Engineer: The target is a Planctomycetota protein containing a type II secretion GspE N-terminal domain. Its sequence: MTTRAPRMKFGQIAIMLGFVDEEQLDEALRVQRETSARGGRHKLLGLVMLELGMIDNAALIEILKRYEELESSVDETL

Our starting minibinder: PFHFFDFFYIFFFYNEEFFRRFLRGLSSGGRRELERLLDELEREARRAGIDSREIEAFINVLRSLLSEAEKGLSAERVVRLFRLFFEMRLD

Co-folded model of the target and the binder:
């Protein structure tokens, strides 16, 4: 497994940390796609989850911290 | 029309004076100046016609990141987390 270093997605990290489940992630992704299709491209998934009440700011910050840690680990190995 | 992401990204990262003041506030612990910068950003976003609910959500995330800086997160890390929030690679 050391030869595979996939970048974890924001939603996957949110599930890993226990803030949302797969059904909530699917709903947030659906909302994101619908907003983007109506010319709202680049609506951030984290903002969608906040607006839907799935997470609060503290949870969002924790997801970002873990995302940054994982991205830094990938950058360091390159 | 300009989208929420394009406005905040351009204003925050390509307005060198604003960005430099933000970095200085983070490094010097100038919370009052940082709050003034957030108020300025909010006003400019409203003038650009961005939805008030999105402005408030975005500014509140920034305030939460500033609170993390006060708890010991380095200014460099705060900026990286903020950049990641803008540039989520999985949008």
């Amino acid at each position: 497994m050391t030869t595979r270093a996939p970048r974890m997605k924001f939603g996957q990290i949110a599930i890993m940390l226990g803030f949302v489940d797969e059904e909530q992630l699917d709903e947030a992704l659906r909302v994101q796609r619908e907003t983007s299709a109506r010319g709202g491209r680049h609506k951030l998934l984290g903002l969608v989850m906040l607006e839907l009440g799935m997470i609060d700011n503290a949870a969002l910050i924790e997801i970002l911290k873990r995302y940054e840690e994982l991205e830094s680990s990938v950058d360091e190995t390159l | 029309p300009f989208h929420f992401f394009d406005f905040f990204y351009i204003f925050f990262f390509y307005n060198e004076e604003f960005f430099r003041r933000f970095l200085r506030g983070l490094s010097s612990g100038g919370r009052r100046e940082l709050e003034r910068l957030l108020d300025e950003l909010e006003r400019e976003a409203r003038r650009a016609g961005i939805d008030s609910r999105e402005i408030e959500a975005f500014i509140n995330v920034l305030r939460s990141l500033l609170s993390e800086a006060e708890k010991g997160l380095s200014a460099e890390r705060v900026v990286r987390l903020f950049r990641l929030f803008f540039e989520m690679r999985l949008d």

What is the site like?

Analyst: Helices and loops present hydrophobic side chains bordered by charged ones. All structures and changes in binding here are computed, not measured.

Engineer: The first step is E68M with R77E. Binder Glu68 touches target Ile61 and pairs with Lys65; binder Arg77 pairs with target Glu68 and Glu69. Gain, loss or no real change?

Analyst: A predicted loss, with no reliable placement. Both substitutions remove salt bridges, and binder Glu77 would probably face like charges.

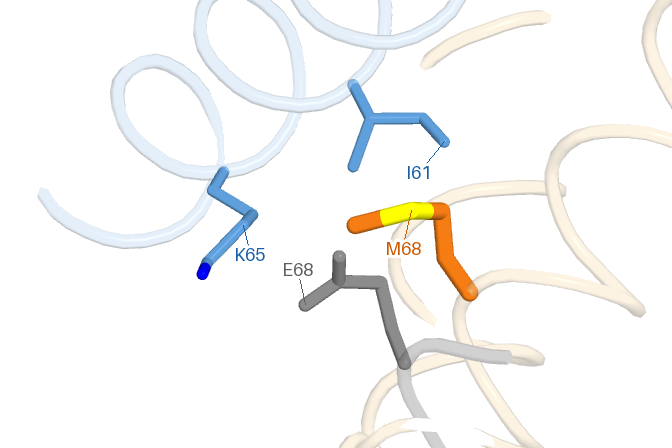
E68M near target Ile61 and Lys65, with the old side chain gray, the new orange and target residues blue. The close-ups each come from a single predicted structure, whose polar contacts are dashed; some don't hold up in repeat predictions, and the text doesn't count them.

Engineer: Now F5S, F85W and D91L. On the target, our Phe5 touches His42 and Leu44; our Phe85 meets Leu44, Leu47, Leu60 and Leu64; our Asp91 grazes Gln32. What is the impact?

Analyst: Predicted to be negligible, so we keep the start. Ser5 only brushes target Leu44, Trp85 keeps those leucines and adds Gly46, and Leu91 reaches Lys9. The patch apparently accommodates a larger aromatic.

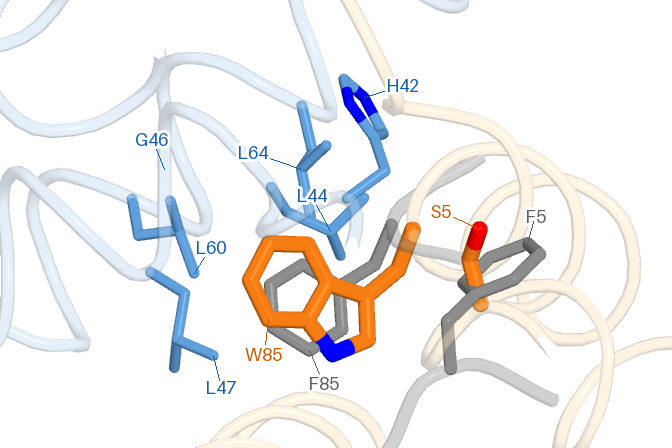
F85W and F5S with target His42, Leu44, Leu47, Leu60 and Leu64.

Engineer: Binder Ser64 touches target Ile61, and binder Met88 touches Phe10 and Leu64. Would S64Q with M88L improve things?

Analyst: A lateral move in the prediction, so neither stays. Gln64 adds target Asn57 and Ala58, while Leu88 trades Leu64 for Tyr67. More contact needn't help.

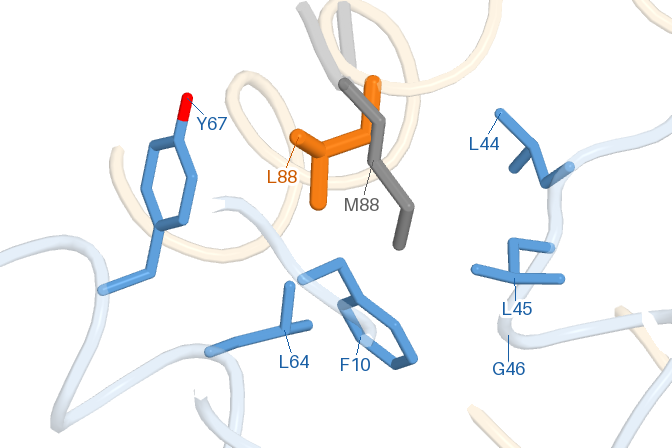
M88L near target Phe10, Leu64 and Tyr67.

Engineer: Take R77L, R89E and D91H. Our Arg77 pairs with the target glutamates, Arg89 has no steady partner, and Asp91 grazes target Gln32. Where does this stand?

Analyst: Behind the working design, as modelled, and its pose is uncertain. Leucine cannot make salt bridges, one possible cause among these substitutions.

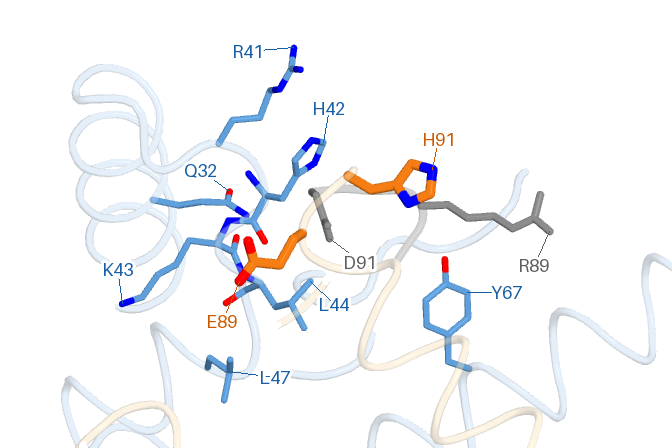
R89E and D91H overlaid on the earlier pose, near target Gln32, His42 and Leu44.

Engineer: Suppose we try V61I, L81A and F86V. Our Val61 touches target Leu60; our Leu81 meets Leu64, Lys65 and Glu68; our Phe86 brushes Leu44. An upgrade?

Analyst: A predicted downgrade, without a dependable pose. Alanine may leave a hollow where Leu81 sat, though it isn't tested alone.

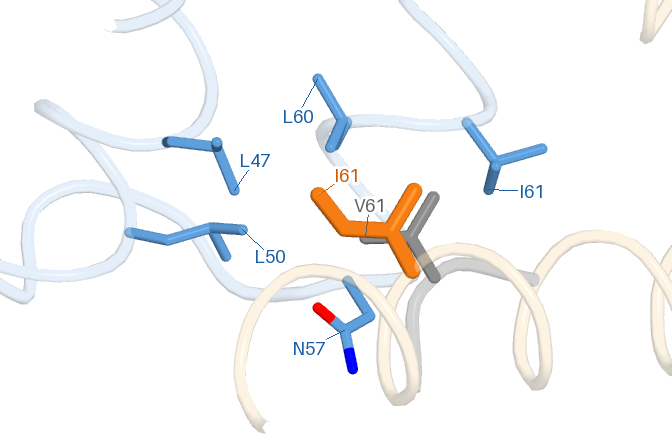
V61I near target Asn57, Leu60 and Ile61.

Engineer: Next, R31L with D91Q. Binder Arg31 has no lasting contact, and Asp91 grazes target Gln32. Better, worse or tie?

Analyst: A computed tie, so neither is kept. Leu31 also lacks a partner, and Gln91 reaches target Lys9 and Leu29 without evident benefit.

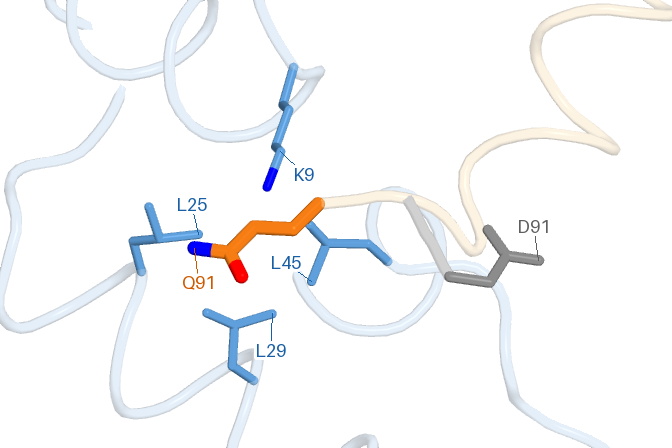
D91Q near target Lys9 and Leu29, with the old binder overlaid on the new pose.

Engineer: Consider L81F, F85H and D91A. Our Leu81 and Phe85 share target Leu64, Phe85 covers the neighboring leucines, and Asp91 skims Gln32. Gain, loss or neither?

Analyst: A predicted loss, with placement unresolved. Polar histidine may suit leucines poorly, or Phe81 may crowd the interface.

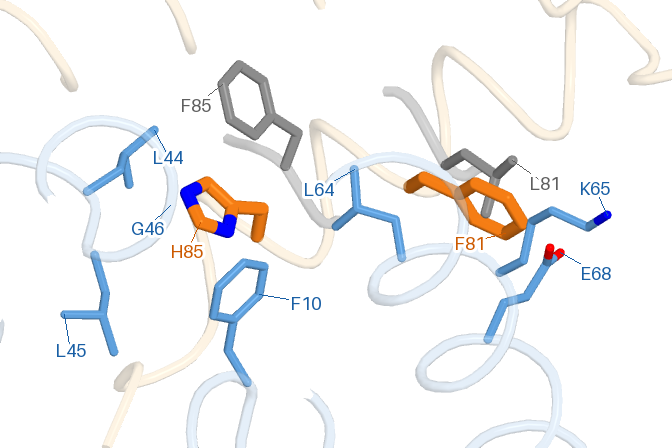
F85H and L81F near target Leu44, Leu64, Lys65 and Glu68.

Engineer: What about E68D, F85I and D91N? Our Glu68 pairs with target Lys65, Phe85 covers the leucines, and Asp91 skims Gln32.

Analyst: Negative, the prediction says, with no trustworthy pose. Aspartate keeps the charge but shortens the reach, and isoleucine may cover less than an aromatic ring.

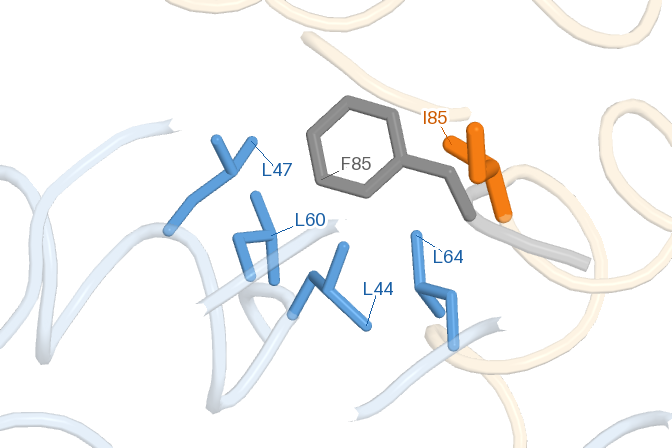
F85I among target Leu44, Leu47, Leu60 and Leu64.

Engineer: Binder Arg77 pairs with target Glu68 and Glu69, and binder Leu84 rests against that Glu68. Would R77L with L84F be an improvement?

Analyst: No, a predicted setback, with docking unclear. Every variant replacing Arg77 falls behind, suggesting its charge matters, though other substitutions always accompany it.

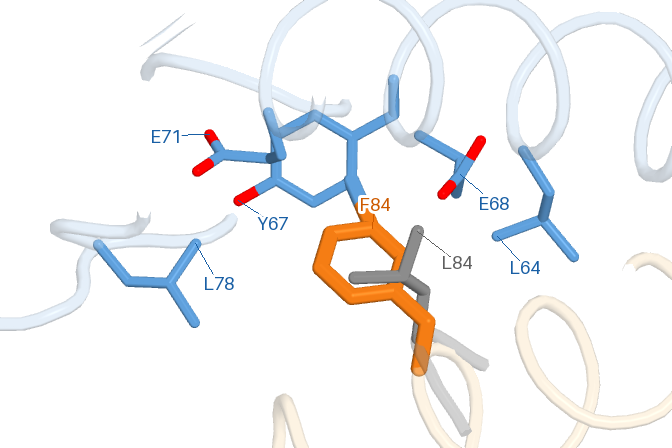
L84F near target Leu64, Tyr67 and Glu68.

Engineer: Now D6S with M88A. Our Asp6 has no steady contact; our Met88 touches target Phe10 and Leu64. Where does that land?

Analyst: Ahead in the prediction, becoming the working design. Ser6 grazes target Arg41, and Ala88 meets Phe10 and Tyr67. Binder Phe5 leaves target Leu44, binder Glu54 loses its bridge to Lys43, and binder Arg77 packs less against Glu68. The contacts don't explain the gain.

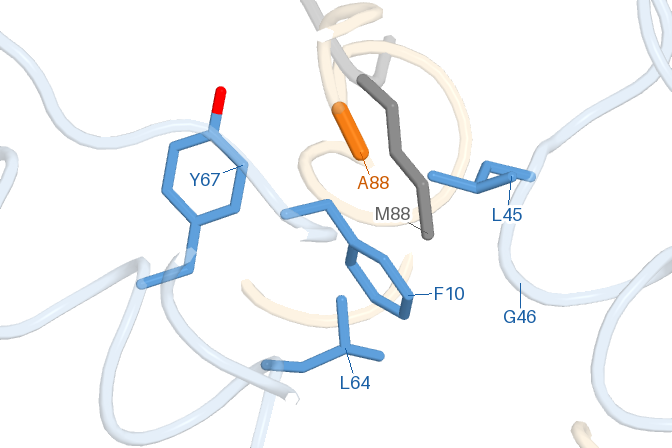
M88A near target Phe10, Leu64 and Tyr67.

Engineer: Suppose S6D, F58Y and D91S follow. Our Ser6 grazes target Arg41, Phe58 touches target Leu47, and Asp91 now meets target Lys9. An upgrade?

Analyst: A large predicted downgrade, with no credible pose. It reverses D6S and may bury a hydroxyl against leucine, but the causes can't be separated.

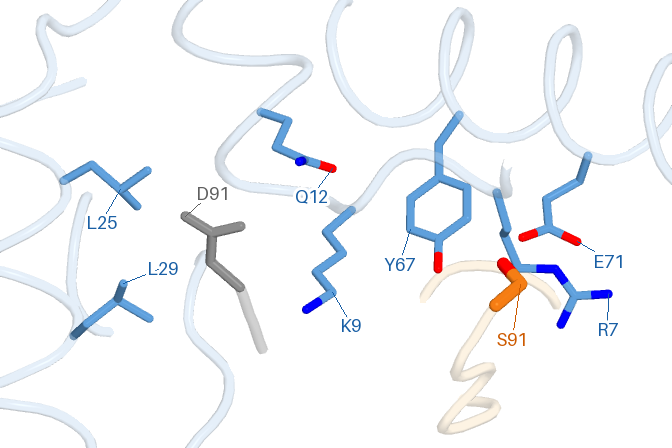
D91S overlaid on the earlier pose, near target Arg7 and Lys9.

Engineer: Take F4N, N60S and R89Q. Our Phe4 now lacks a steady partner, Asn60 brushes target Asn57, and Arg89 sits near target Arg7. Better, worse or tie?

Analyst: Predicted better, and all carry forward. Asn4 remains unengaged, and Ser60 hydrogen-bonds to target Asn57. Gln89 nestles against target Phe10, Leu44 and Leu45, bonding to the backbone of Leu45 and Gly46 and, through its own backbone, to His42. Replacing charge repulsion with hydrogen bonds plausibly helps, though binder Ser64 and Asp91 lose packing.

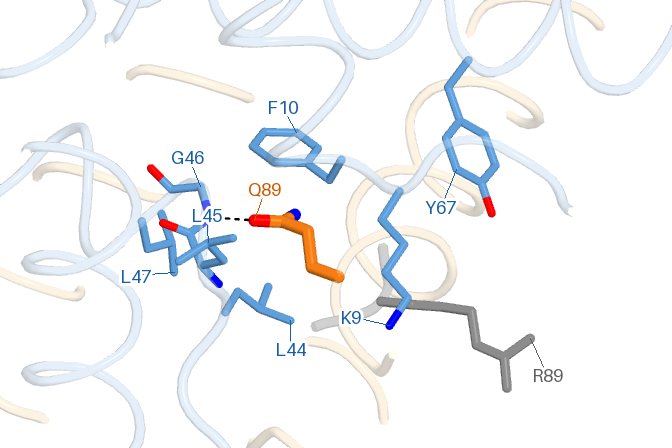
R89Q near target Phe10, Leu44, Leu45 and Gly46.

Engineer: Binder Glu68 pairs with target Lys65, and binder Arg80 with target Glu68. Do E68R and R80W bring gain, loss or neither?

Analyst: A large predicted loss, leaving the pose in doubt. Both salt bridges are forfeited, and Arg68 would probably repel the lysine.

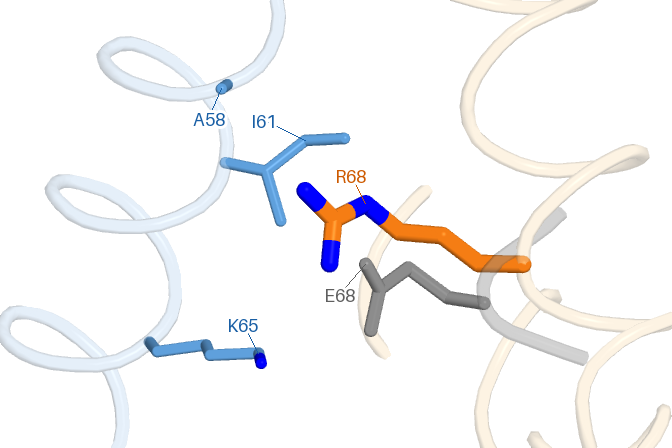
E68R near target Ala58, Ile61 and Lys65.

Engineer: Our Phe8 has no stable contact, and our Asp91 skims target Lys9. What is the impact of F8Y with D91Q?

Analyst: Positive, as computed, and both join the working design. Tyr8 lies against target Leu44 and Leu47, and Gln91 against Lys9. Binder Ala88 regains target Phe10, while binder Glu54 nears the like-charged Glu51. D91Q featured in an earlier tie, so tyrosine's packing seems the likelier contributor, though it isn't isolated.

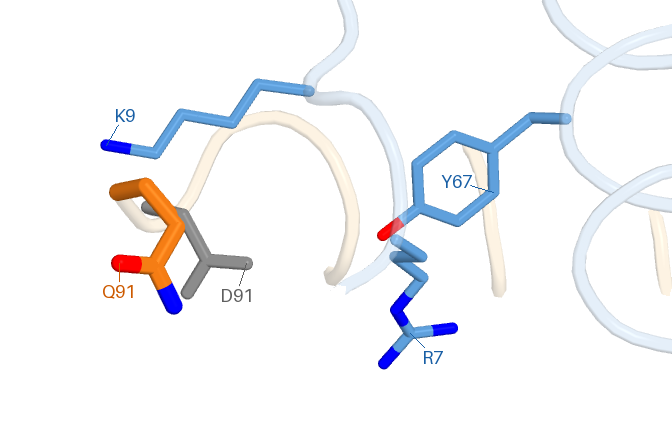
D91Q near target Arg7, Lys9 and Tyr67.

Engineer: Our Tyr8 covers those leucines, and Gln89 touches target Phe10, Leu44 and Leu45 while bonding to nearby backbone. Would Y8L with Q89S improve on that?

Analyst: No, a predicted setback. Leu8 loses the leucines. Ser89 still hydrogen-bonds to the target, but gives up packing with Phe10 and Leu45, and binder Ile50 leaves target Arg41. The smaller side chains probably fill the site less well.

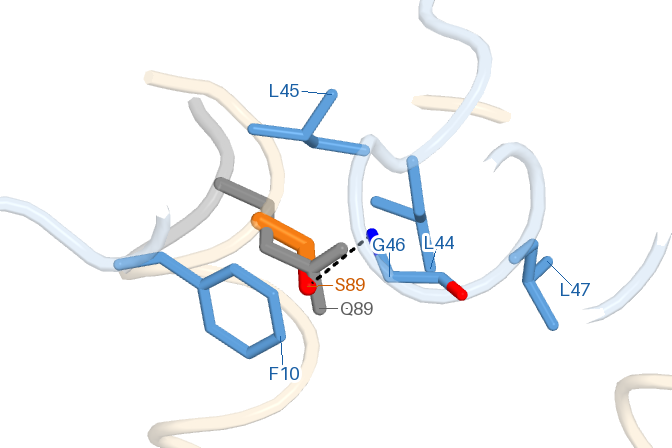
Q89S near target Phe10, Leu44, Leu45 and Gly46.

Engineer: Binder Phe86 now rests on target Leu44, and binder Gln91 on Lys9. Where do F86V and Q91M leave us?

Analyst: Ahead, by prediction, and both stay. Val86 only grazes target Leu44, while Met91 keeps Lys9. Binder Phe58 gains Leu44, binder Glu54 gains Leu47, and Gln89's backbone bonds to target Gln32, though binder Ala88 loses Phe10. Less bulk may let neighbors settle closer.

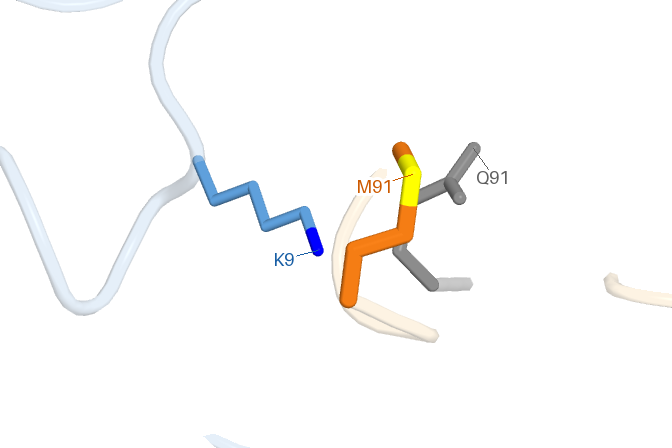
Q91M beside target Lys9.

Engineer: Which design is best overall?

Analyst: That one, with a confidently modelled interface and predicted binding far better than the start's. Its sequence: PFHNFSFYYIFFFYNEEFFRRFLRGLSSGGRRELERLLDELEREARRAGIDSREIEAFISVLRSLLSEAEKGLSAERVVRLFRLFVEAQLM

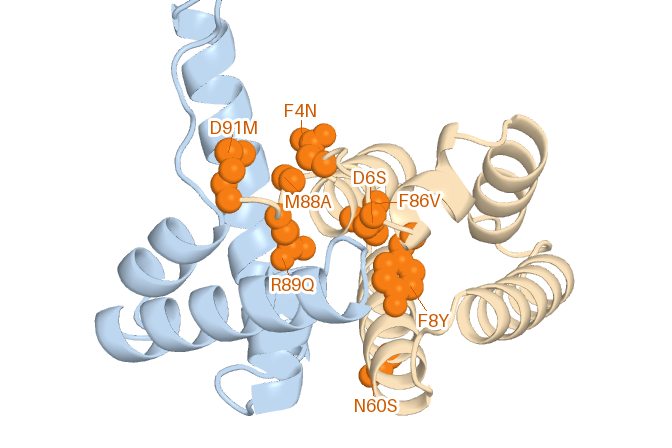
The final complex, with the target pale blue, the binder pale orange and substituted side chains as orange spheres.

Engineer: So what does this target want?

Analyst: The predictions favor hydrophobic cover for its Leu44, Leu47, Leu60, Ile61 and Leu64, supplied by binder Tyr8, Phe58, Val61, Leu65, Leu81 and Phe85. Around that they favor opposite charges: binder Glu68 for target Lys65, binder Arg77 and Arg80 for target Glu68, and binder Glu54 for target Arg41 and Lys43. Neutral hydrogen-bonding side chains suit binder positions 60, facing target Asn57, and 89, facing the backbone of target Leu45 and Gly46. Alanine suffices at binder position 88, and 91 accepts varied residues.

They disfavor removing or reversing the charges at binder positions 68, 77 and 80, shrinking Leu81, or giving up the aromatics at 8 and 85. Substitutions always come in groups here, so each single-position preference is an inference.